# An antibody Fv against propanediol dehydratase reactivation protein

Target, propanediol dehydratase reactivation protein from Enterobacteriaceae: MESNHNLPAIVITTLGCHISEWQHVLLGIEEEGIPWVVQEQEAGEVIYQAWLAASRSPLLVGIACDREKLIVHYKNLPHQRRFLR

Starting Fv, numbered sequentially along each chain: VH: DVQLQESGPSLVKPSQTLSLTCSVTGDSVASDGWSWIRKFPGNRLEYMGYVIFYDETKYNPSLKSRISITRDTSKNQYYLDLNSVTTEDTATYYCANFAFEYWGQGTLVTVSA VL: DIVLTQSPATLSVTPGNSVSLSCRASQSVYKNLHWYQQKSHESPRLLIKFASTLESGIPSRFSGSGSGTDFTLSINSVETEDFGMYFCQQVNSFPWTFGGGTKLEIK

The two are predicted to dock like this:
Amino acid sequence: MESNHNLPAIVITTLGCHISEWQHVLLGIEEEGIPWVVQEQEAGEVIYQAWLAASRSPLLVGIACDREKLIVHYKNLPHQRRFLR
Amino acid sequence: DVQLQESGPSLVKPSQTLSLTCSVTGDSVASDGWSWIRKFPGNRLEYMGYVIFYDETKYNPSLKSRISITRDTSKNQYYLDLNSVTTEDTATYYCANFAFEYWGQGTLVTVSA
Amino acid sequence: DIVLTQSPATLSVTPGNSVSLSCRASQSVYKNLHWYQQKSHESPRLLIKFASTLESGIPSRFSGSGSGTDFTLSINSVETEDFGMYFCQQVNSFPWTFGGGTKLEIK
């Protein structure tokens, strides 16, 4: 991916987990045709990282997840949706 | 331009509650998360805690029984209350946003009999 | 709590020379580390986020490197406005914690 700045994309930060562990939650985003980019990290605090992911997204929507939680942050509202295992 | 400014008393007596205000201009308090940080004599910094939307907070465990962070979106302000202070709470207190991009100029609070 | 140890405590340098400041963490913080400058009577100023990303508006003579437990802030060709305190901060595990600081002063 040469330039993510030119594409309207949701930024997803994974924190010590694989994105497939949350596939059921993410299926709705795929059905809407909204692209995403995944940034893998080994660790981090999930609420803080969701905030930062939204700031890096041209759409101002960011997602962060670890093995227990997935957080969707909508920066321009603002609002969060939180999913637990 | 986002600007933050601390206000409140510069002198507080032991056992009282330290109450500070952070006034935010250039952005809405509702649109970000907000932190309190303090710097002790000798240049030691301590992260105290934050408040984010829906008034959710998280506090440094070292302070959790004494600290309260609140916000008032209609006044575009957020607040620190620190109960039962001692001379060890003498410090310069800073407000900052959640990503630490914007800081207030700091206010020195002295706790003294 | 994760302890961050900064060294040296004080660093004396002639303007024009380059310096490196160290921050070591008691356990891995991966790349979840920020660097700040604080001059006398001023608030902290974010310089470097996530170990190596330069904050907008910060001169390019500042750079950061490292991951895990060992981090470096480098200042290429120190200028007189660079003198002051420098702090590292970890944002990997709550509570966030800061290092004890390095004072950069004129030689």

All structures and binding changes here were computed, and none was checked by experiment.

## The CDRs facing target Tyr48 and Trp51

With H:p.Phe53Val + H:p.Glu56Tyr + L:p.Asn92Tyr, the complex was predicted to form far less readily (H: and L: mark the antibody chains; unprefixed residues are the target's). H:Phe53 had rested against Trp51, His73 and Gln80, H:Glu56 had formed a salt bridge with Arg82, and L:Asn92 had only grazed Ala43 to Glu45. This candidate could not be placed reliably, but losing a ring and a charge pair together was probably costly.

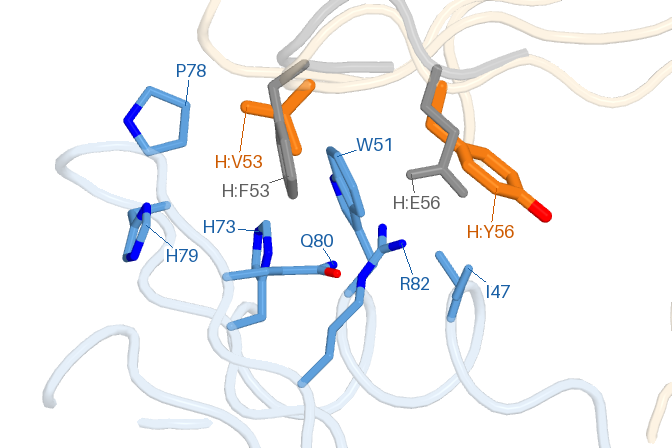
H:p.Phe53Val + H:p.Glu56Tyr on the earlier pose near Trp51, His73 and Arg82, with old side chains gray, new ones orange and target residues blue. In every panel, a dashed line is a polar contact in that particular model; a bond that most other predictions lack is treated as absent in the text.

The L:p.Tyr30Gly + L:p.Val91Ile variant was a much weaker predicted binder than the working design, still the starting Fv. In CDR-L1, L:Tyr30 had covered Glu42 and Ala43, while L:Val91 had touched Tyr48. No dependable pose emerged, though glycine would have no side chain to cover that target loop.

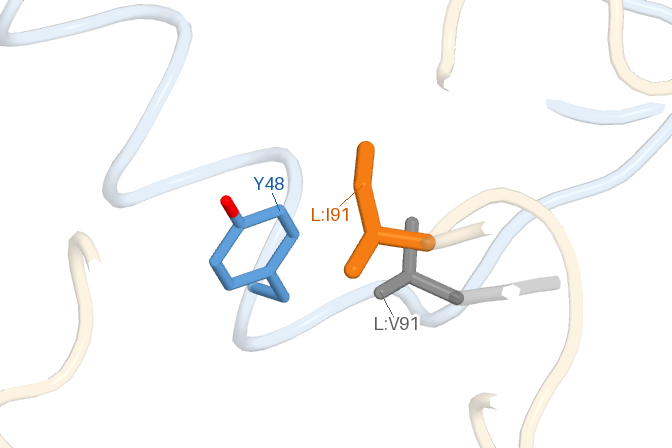
L:p.Val91Ile beside Tyr48.

Taken together, H:p.Phe98His + H:p.Phe100Leu + L:p.Tyr30Leu appeared to disfavor binding strongly. In CDR-H3, H:Phe98 had nestled against Ile47, Tyr48 and Trp51 of a target helix, and H:Phe100 against Tyr48. The new geometry was uncertain, but polar histidine may have suited that hydrophobic patch poorly, and L:Tyr30 lost its ring too.

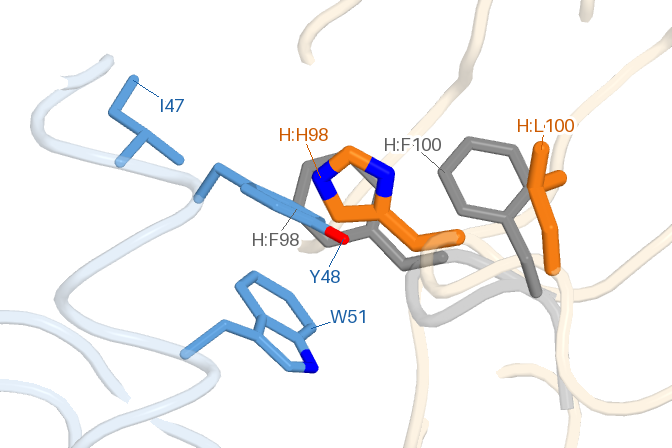
H:p.Phe98His + H:p.Phe100Leu on the earlier pose, with Ile47, Tyr48 and Trp51.

Under H:p.Ile52Glu + H:p.Phe53Leu + L:p.Trp96Tyr, predicted affinity fell sharply. H:Ile52 and H:Phe53 had both leaned on Trp51, and L:Trp96 on Tyr48. The model gave no trustworthy arrangement. One possible cost was stripping water from a carboxylate to set it against an indole.

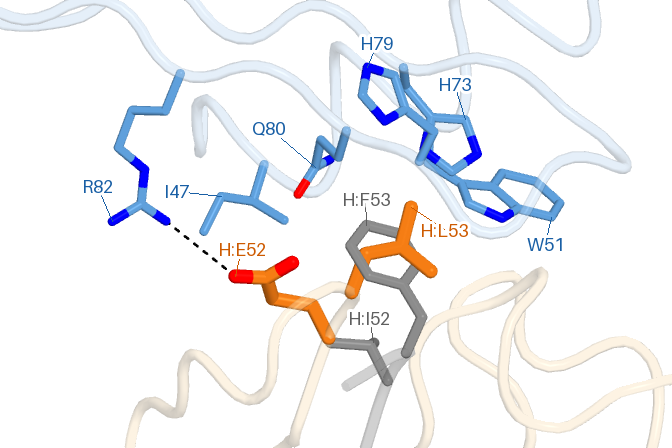
H:p.Ile52Glu + H:p.Phe53Leu near Ile47, Trp51 and His73.

According to the prediction, H:p.Gly33Val + L:p.Trp96Tyr bound far worse than the working design. H:Gly33 had just brushed Trp51, so valine might have crowded it, while tyrosine offered Tyr48 a smaller ring than L:Trp96. Without a credible pose, both explanations remained guesses.

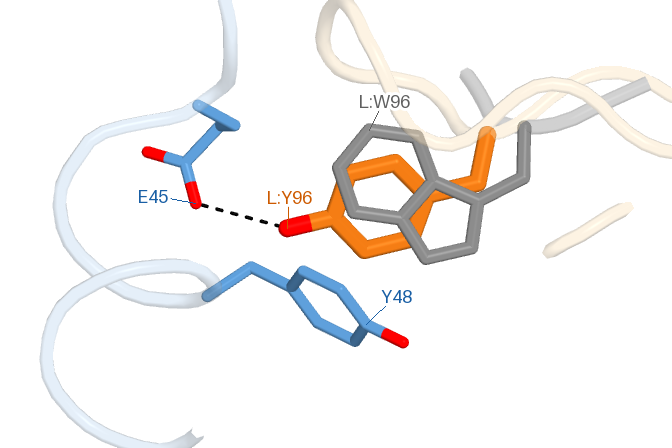
L:p.Trp96Tyr with Glu45 and Tyr48.

With H:p.Phe98Arg + L:p.Tyr30Phe + L:p.Asn32Val, modelled association deteriorated badly, and no convincing complex was found. L:Asn32 had hydrogen-bonded to Gln49 and the Ala43 backbone, which a valine side chain cannot do. Arginine also brought charge to the hydrophobic site of H:Phe98, so the missing L:Tyr30 hydroxyl could not be judged.

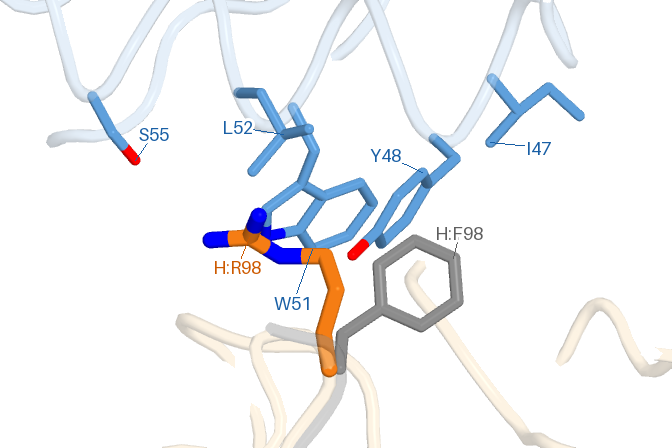
H:p.Phe98Arg on the earlier pose, facing Ile47, Tyr48 and Trp51.

With H:p.Phe98Leu + H:p.Ala99Phe + L:p.Asn32Ser, the complex was expected to form less readily. H:Ala99 had scarcely reached Tyr48 and Leu52. The pose was unresolved, but a ring there evidently did not compensate for the accompanying changes, and serine may have been too short for the hydrogen bonds of L:Asn32.

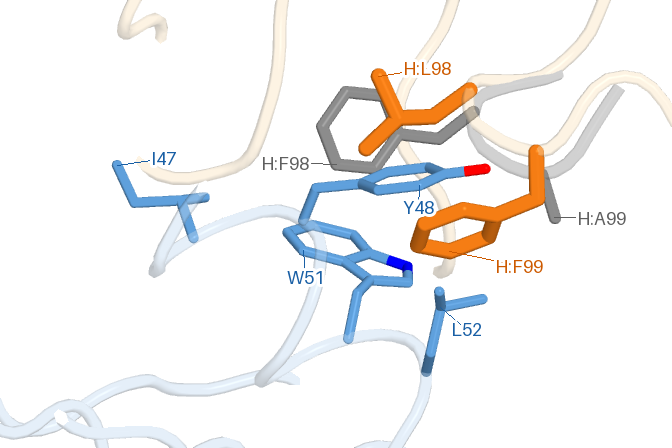
H:p.Phe98Leu + H:p.Ala99Phe on the earlier pose, with Ile47, Tyr48, Trp51 and Leu52.

## CDR-H2, CDR-L1 and the loops around the target helix

The H:p.Tyr54Glu + H:p.Asp55Gly variant was about level with the working design in predicted binding and was not adopted. Glutamate still touched His79 but lacked tyrosine's hydrogen bond to it, and neither residue at H:55 made lasting contact. Elsewhere, H:Ile52 gained Ile47 and L:Asn32 lost its bond to Gln49. This edge of CDR-H2 seemed tolerant.

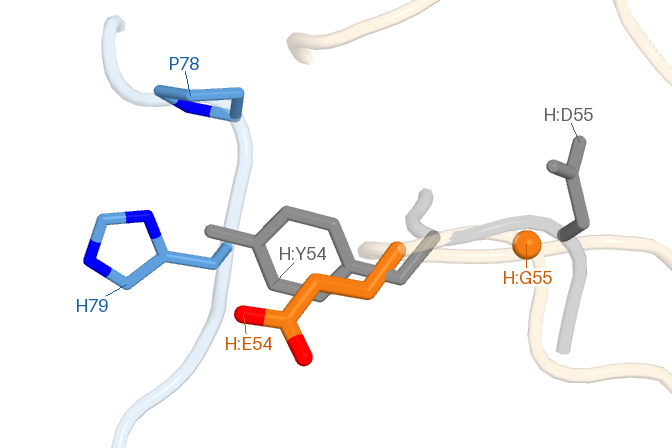
H:p.Tyr54Glu + H:p.Asp55Gly near Pro78 and His79.

As a set, H:p.Glu56Thr + L:p.Asn92Tyr + L:p.Trp96Met appeared highly unfavorable for binding, and the docking was unreliable. Threonine could not replace the salt bridge to Arg82, and methionine removed a ring from beside Tyr48. As in the first candidate, loss of H:Glu56 coincided with tyrosine at L:92, leaving their effects entangled.

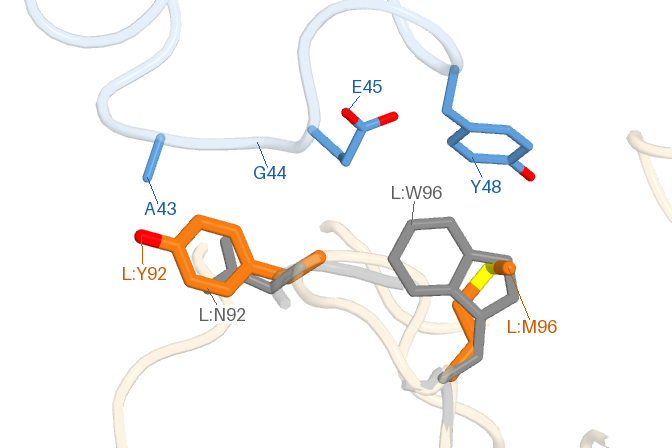
L:p.Asn92Tyr + L:p.Trp96Met on the earlier pose, with Ala43, Gly44, Glu45 and Tyr48.

After H:p.Phe53Met + H:p.Phe98Lys, computed affinity dropped steeply. Both phenylalanines had lain against Trp51. The replacements had no well-defined position, but flexible chains, one of them charged, would probably match the indole less well than flat rings.

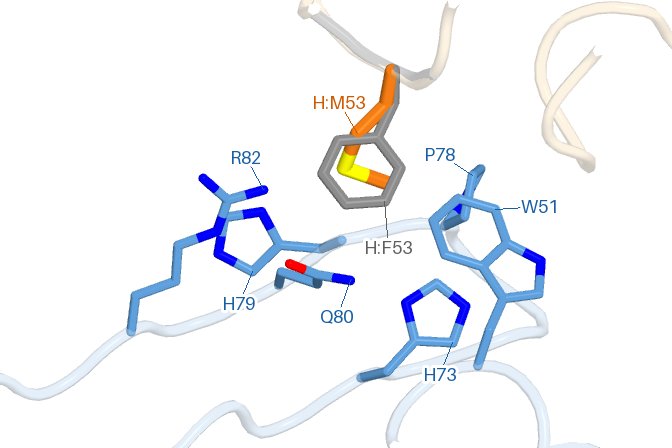
H:p.Phe53Met on the earlier pose, near Trp51, His73 and Gln80.

The prediction had H:p.Asp32Asn + H:p.Phe98Leu binding much worse than the working design. H:Asp32 had hydrogen-bonded to Trp51, which asparagine could in principle also do. Suspicion therefore fell on the smaller side chain at H:98, although there was no firm structure to check.

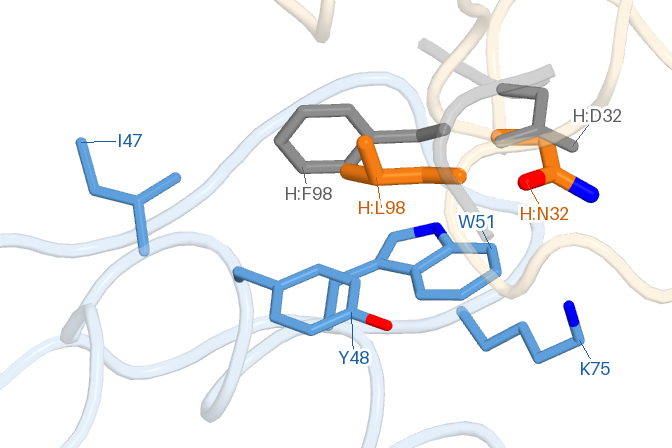
H:p.Asp32Asn + H:p.Phe98Leu near Ile47, Tyr48 and Trp51.

With L:p.Tyr30His + L:p.Asn32Tyr + L:p.Trp96Asn, predicted association worsened greatly, leaving the pose in doubt. Tyrosine may have been too bulky for the spot where L:Asn32 bridged Ala43 and Gln49. The other two substitutions shrank the surfaces offered to Glu42, Ala43 and Tyr48.

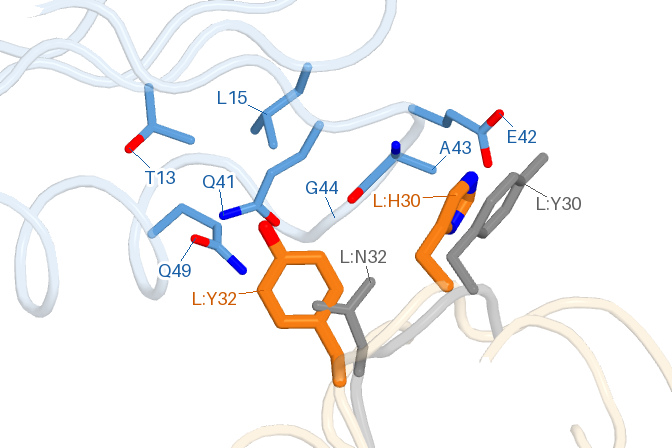
L:p.Tyr30His + L:p.Asn32Tyr on the earlier pose, with Glu42, Ala43 and Gln49.

## The surroundings of target Tyr48 and Leu52

With H:p.Ala30Tyr + L:p.His34Ile + L:p.Val91Met, the complex was predicted to form about as readily, and the working design stood. H:Tyr30 settled against Pro78, which alanine had hardly touched, and L:Met91 preserved valine's contact with Tyr48. L:Ile34 gave up histidine's hydrogen bond to Tyr48 and barely reached it, while L:Phe50 traded Leu52 for Gln41. Gains and losses may have cancelled.

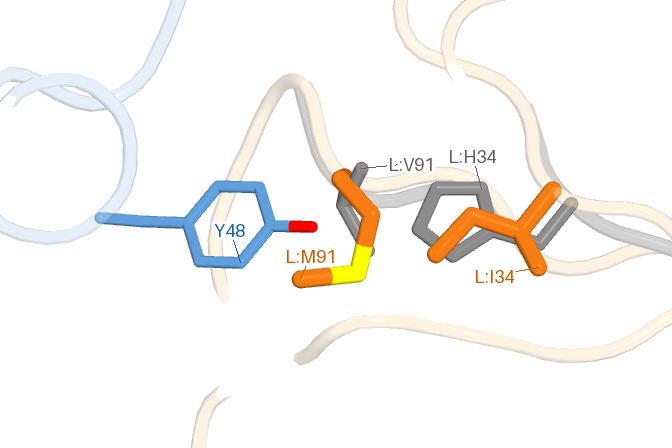
L:p.His34Ile + L:p.Val91Met around Tyr48.

The H:p.Lys58Arg + L:p.Tyr30Ile variant was a far weaker binder in the model, with no secure pose. H:Lys58 had only skimmed Glu45, and arginine kept its charge. Putting a branched side chain in place of the ring over Glu42 and Ala43 seemed the likelier cause.

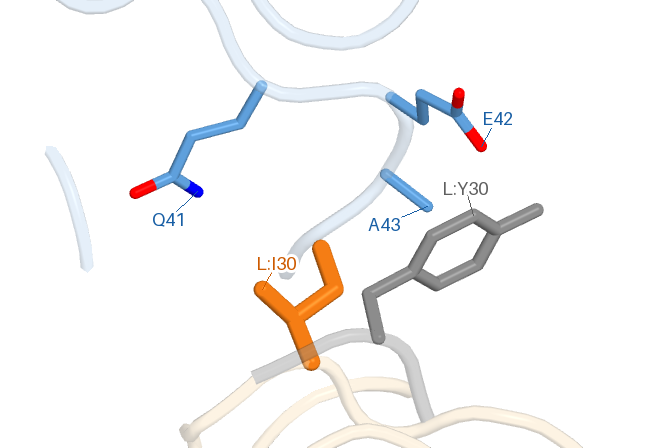
L:p.Tyr30Ile near Gln41, Glu42 and Ala43.

In combination, H:p.Phe53Tyr + H:p.Phe98Leu appeared to disfavor binding. Tyrosine retained the ring that had met Trp51, His73 and Gln80, though its placement was uncertain. Leucine at H:98 had now accompanied a predicted loss with each set of partners, suggesting that hydrophobicity alone was insufficient there.

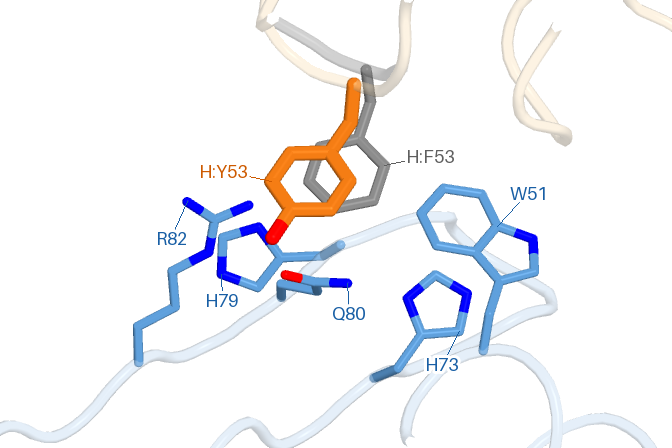
H:p.Phe53Tyr on the earlier pose, with Trp51, His73 and Gln80.

Through H:p.Phe100Val + L:p.Phe50Met, predicted affinity rose greatly, and this candidate became the working design. Both rings had touched Tyr48. H:Val100 made no persistent target contact, and L:Met50, in CDR-L2, kept only the contact with Leu52. H:Ser31 gained Asn76, while H:Tyr54 let go of His79. These contacts did not explain the gain; relief of crowding around Tyr48 was one possibility.

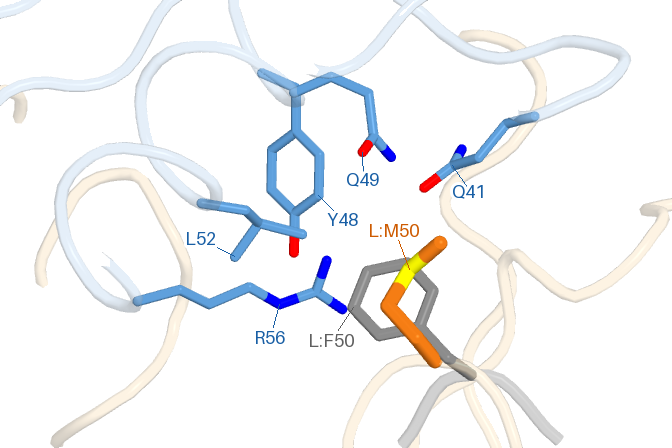
L:p.Phe50Met near Tyr48 and Leu52.

Added to that design, H:p.Asp32Asn + H:p.Ala99Ile + L:p.Lys49Arg was predicted to bind better still and was kept. H:Asn32 preserved the hydrogen bond to Trp51, and H:Ile99 fitted against Tyr48, Trp51 and Leu52, where alanine had offered little. Framework L:Lys49 had made no consistent contact, whereas arginine lay along Leu52 and Arg56 and hydrogen-bonded to Ser55, despite sharing Arg56's charge. The L:Phe94 backbone gained a hydrogen bond to Glu45 as L:Trp96 lost touch with that residue. Fuller coverage of the helix plausibly helped, but no substitution was isolated.

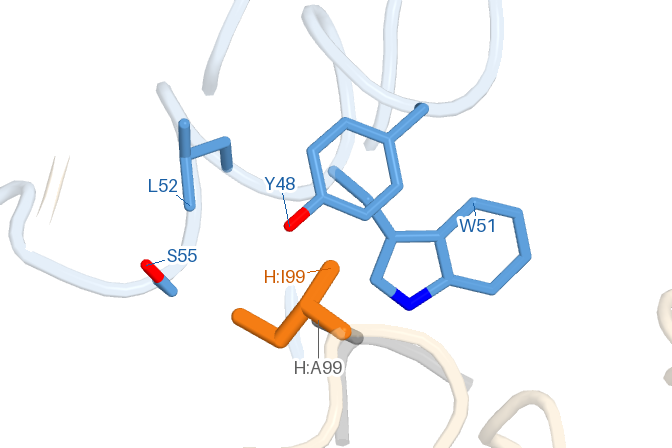
H:p.Ala99Ile against Tyr48, Trp51 and Leu52.

## The whole interface

That last candidate was the best overall, with a confidently modelled interface and far better predicted binding than the start. It carried H:p.Asp32Asn + H:p.Ala99Ile + H:p.Phe100Val + L:p.Lys49Arg + L:p.Phe50Met.

Final Fv: VH: DVQLQESGPSLVKPSQTLSLTCSVTGDSVASNGWSWIRKFPGNRLEYMGYVIFYDETKYNPSLKSRISITRDTSKNQYYLDLNSVTTEDTATYYCANFIVEYWGQGTLVTVSA VL: DIVLTQSPATLSVTPGNSVSLSCRASQSVYKNLHWYQQKSHESPRLLIRMASTLESGIPSRFSGSGSGTDFTLSINSVETEDFGMYFCQQVNSFPWTFGGGTKLEIK

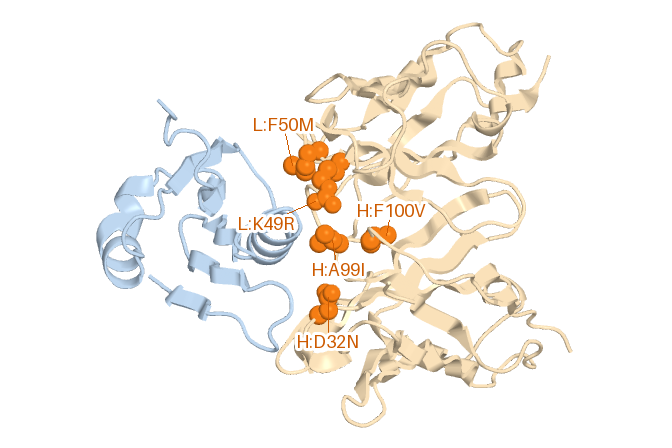
The final complex, with the target pale blue, the binder pale orange and side chains that differ from the start as orange spheres.

The predictions favored a mostly hydrophobic grip on the helix bearing Ile47, Tyr48, Trp51 and Leu52. That meant phenylalanines at H:53 and H:98, isoleucines at H:52 and H:99, tryptophan at L:96, and an aliphatic residue at L:91. More aromatic bulk was not always preferred, since the largest gain came with valine at H:100 and methionine at L:50.

Around that core, the favored design kept L:Tyr30 over Glu42 and Ala43, and H:Glu56 paired with Arg82. Its hydrogen bonds included H:Asn32 to Trp51, L:Asn32 to Gln41, Ala43 and Gln49, and L:Arg49 to Ser55. Positions H:30, H:54, H:55 and L:34 looked more forgiving.

The predictions argued against charge at H:52 or H:98, and against replacing H:Phe53, H:Glu56, H:Phe98, L:Tyr30, L:Asn32 or L:Trp96. Every candidate changed several residues, so these preferences for individual positions remained inferences.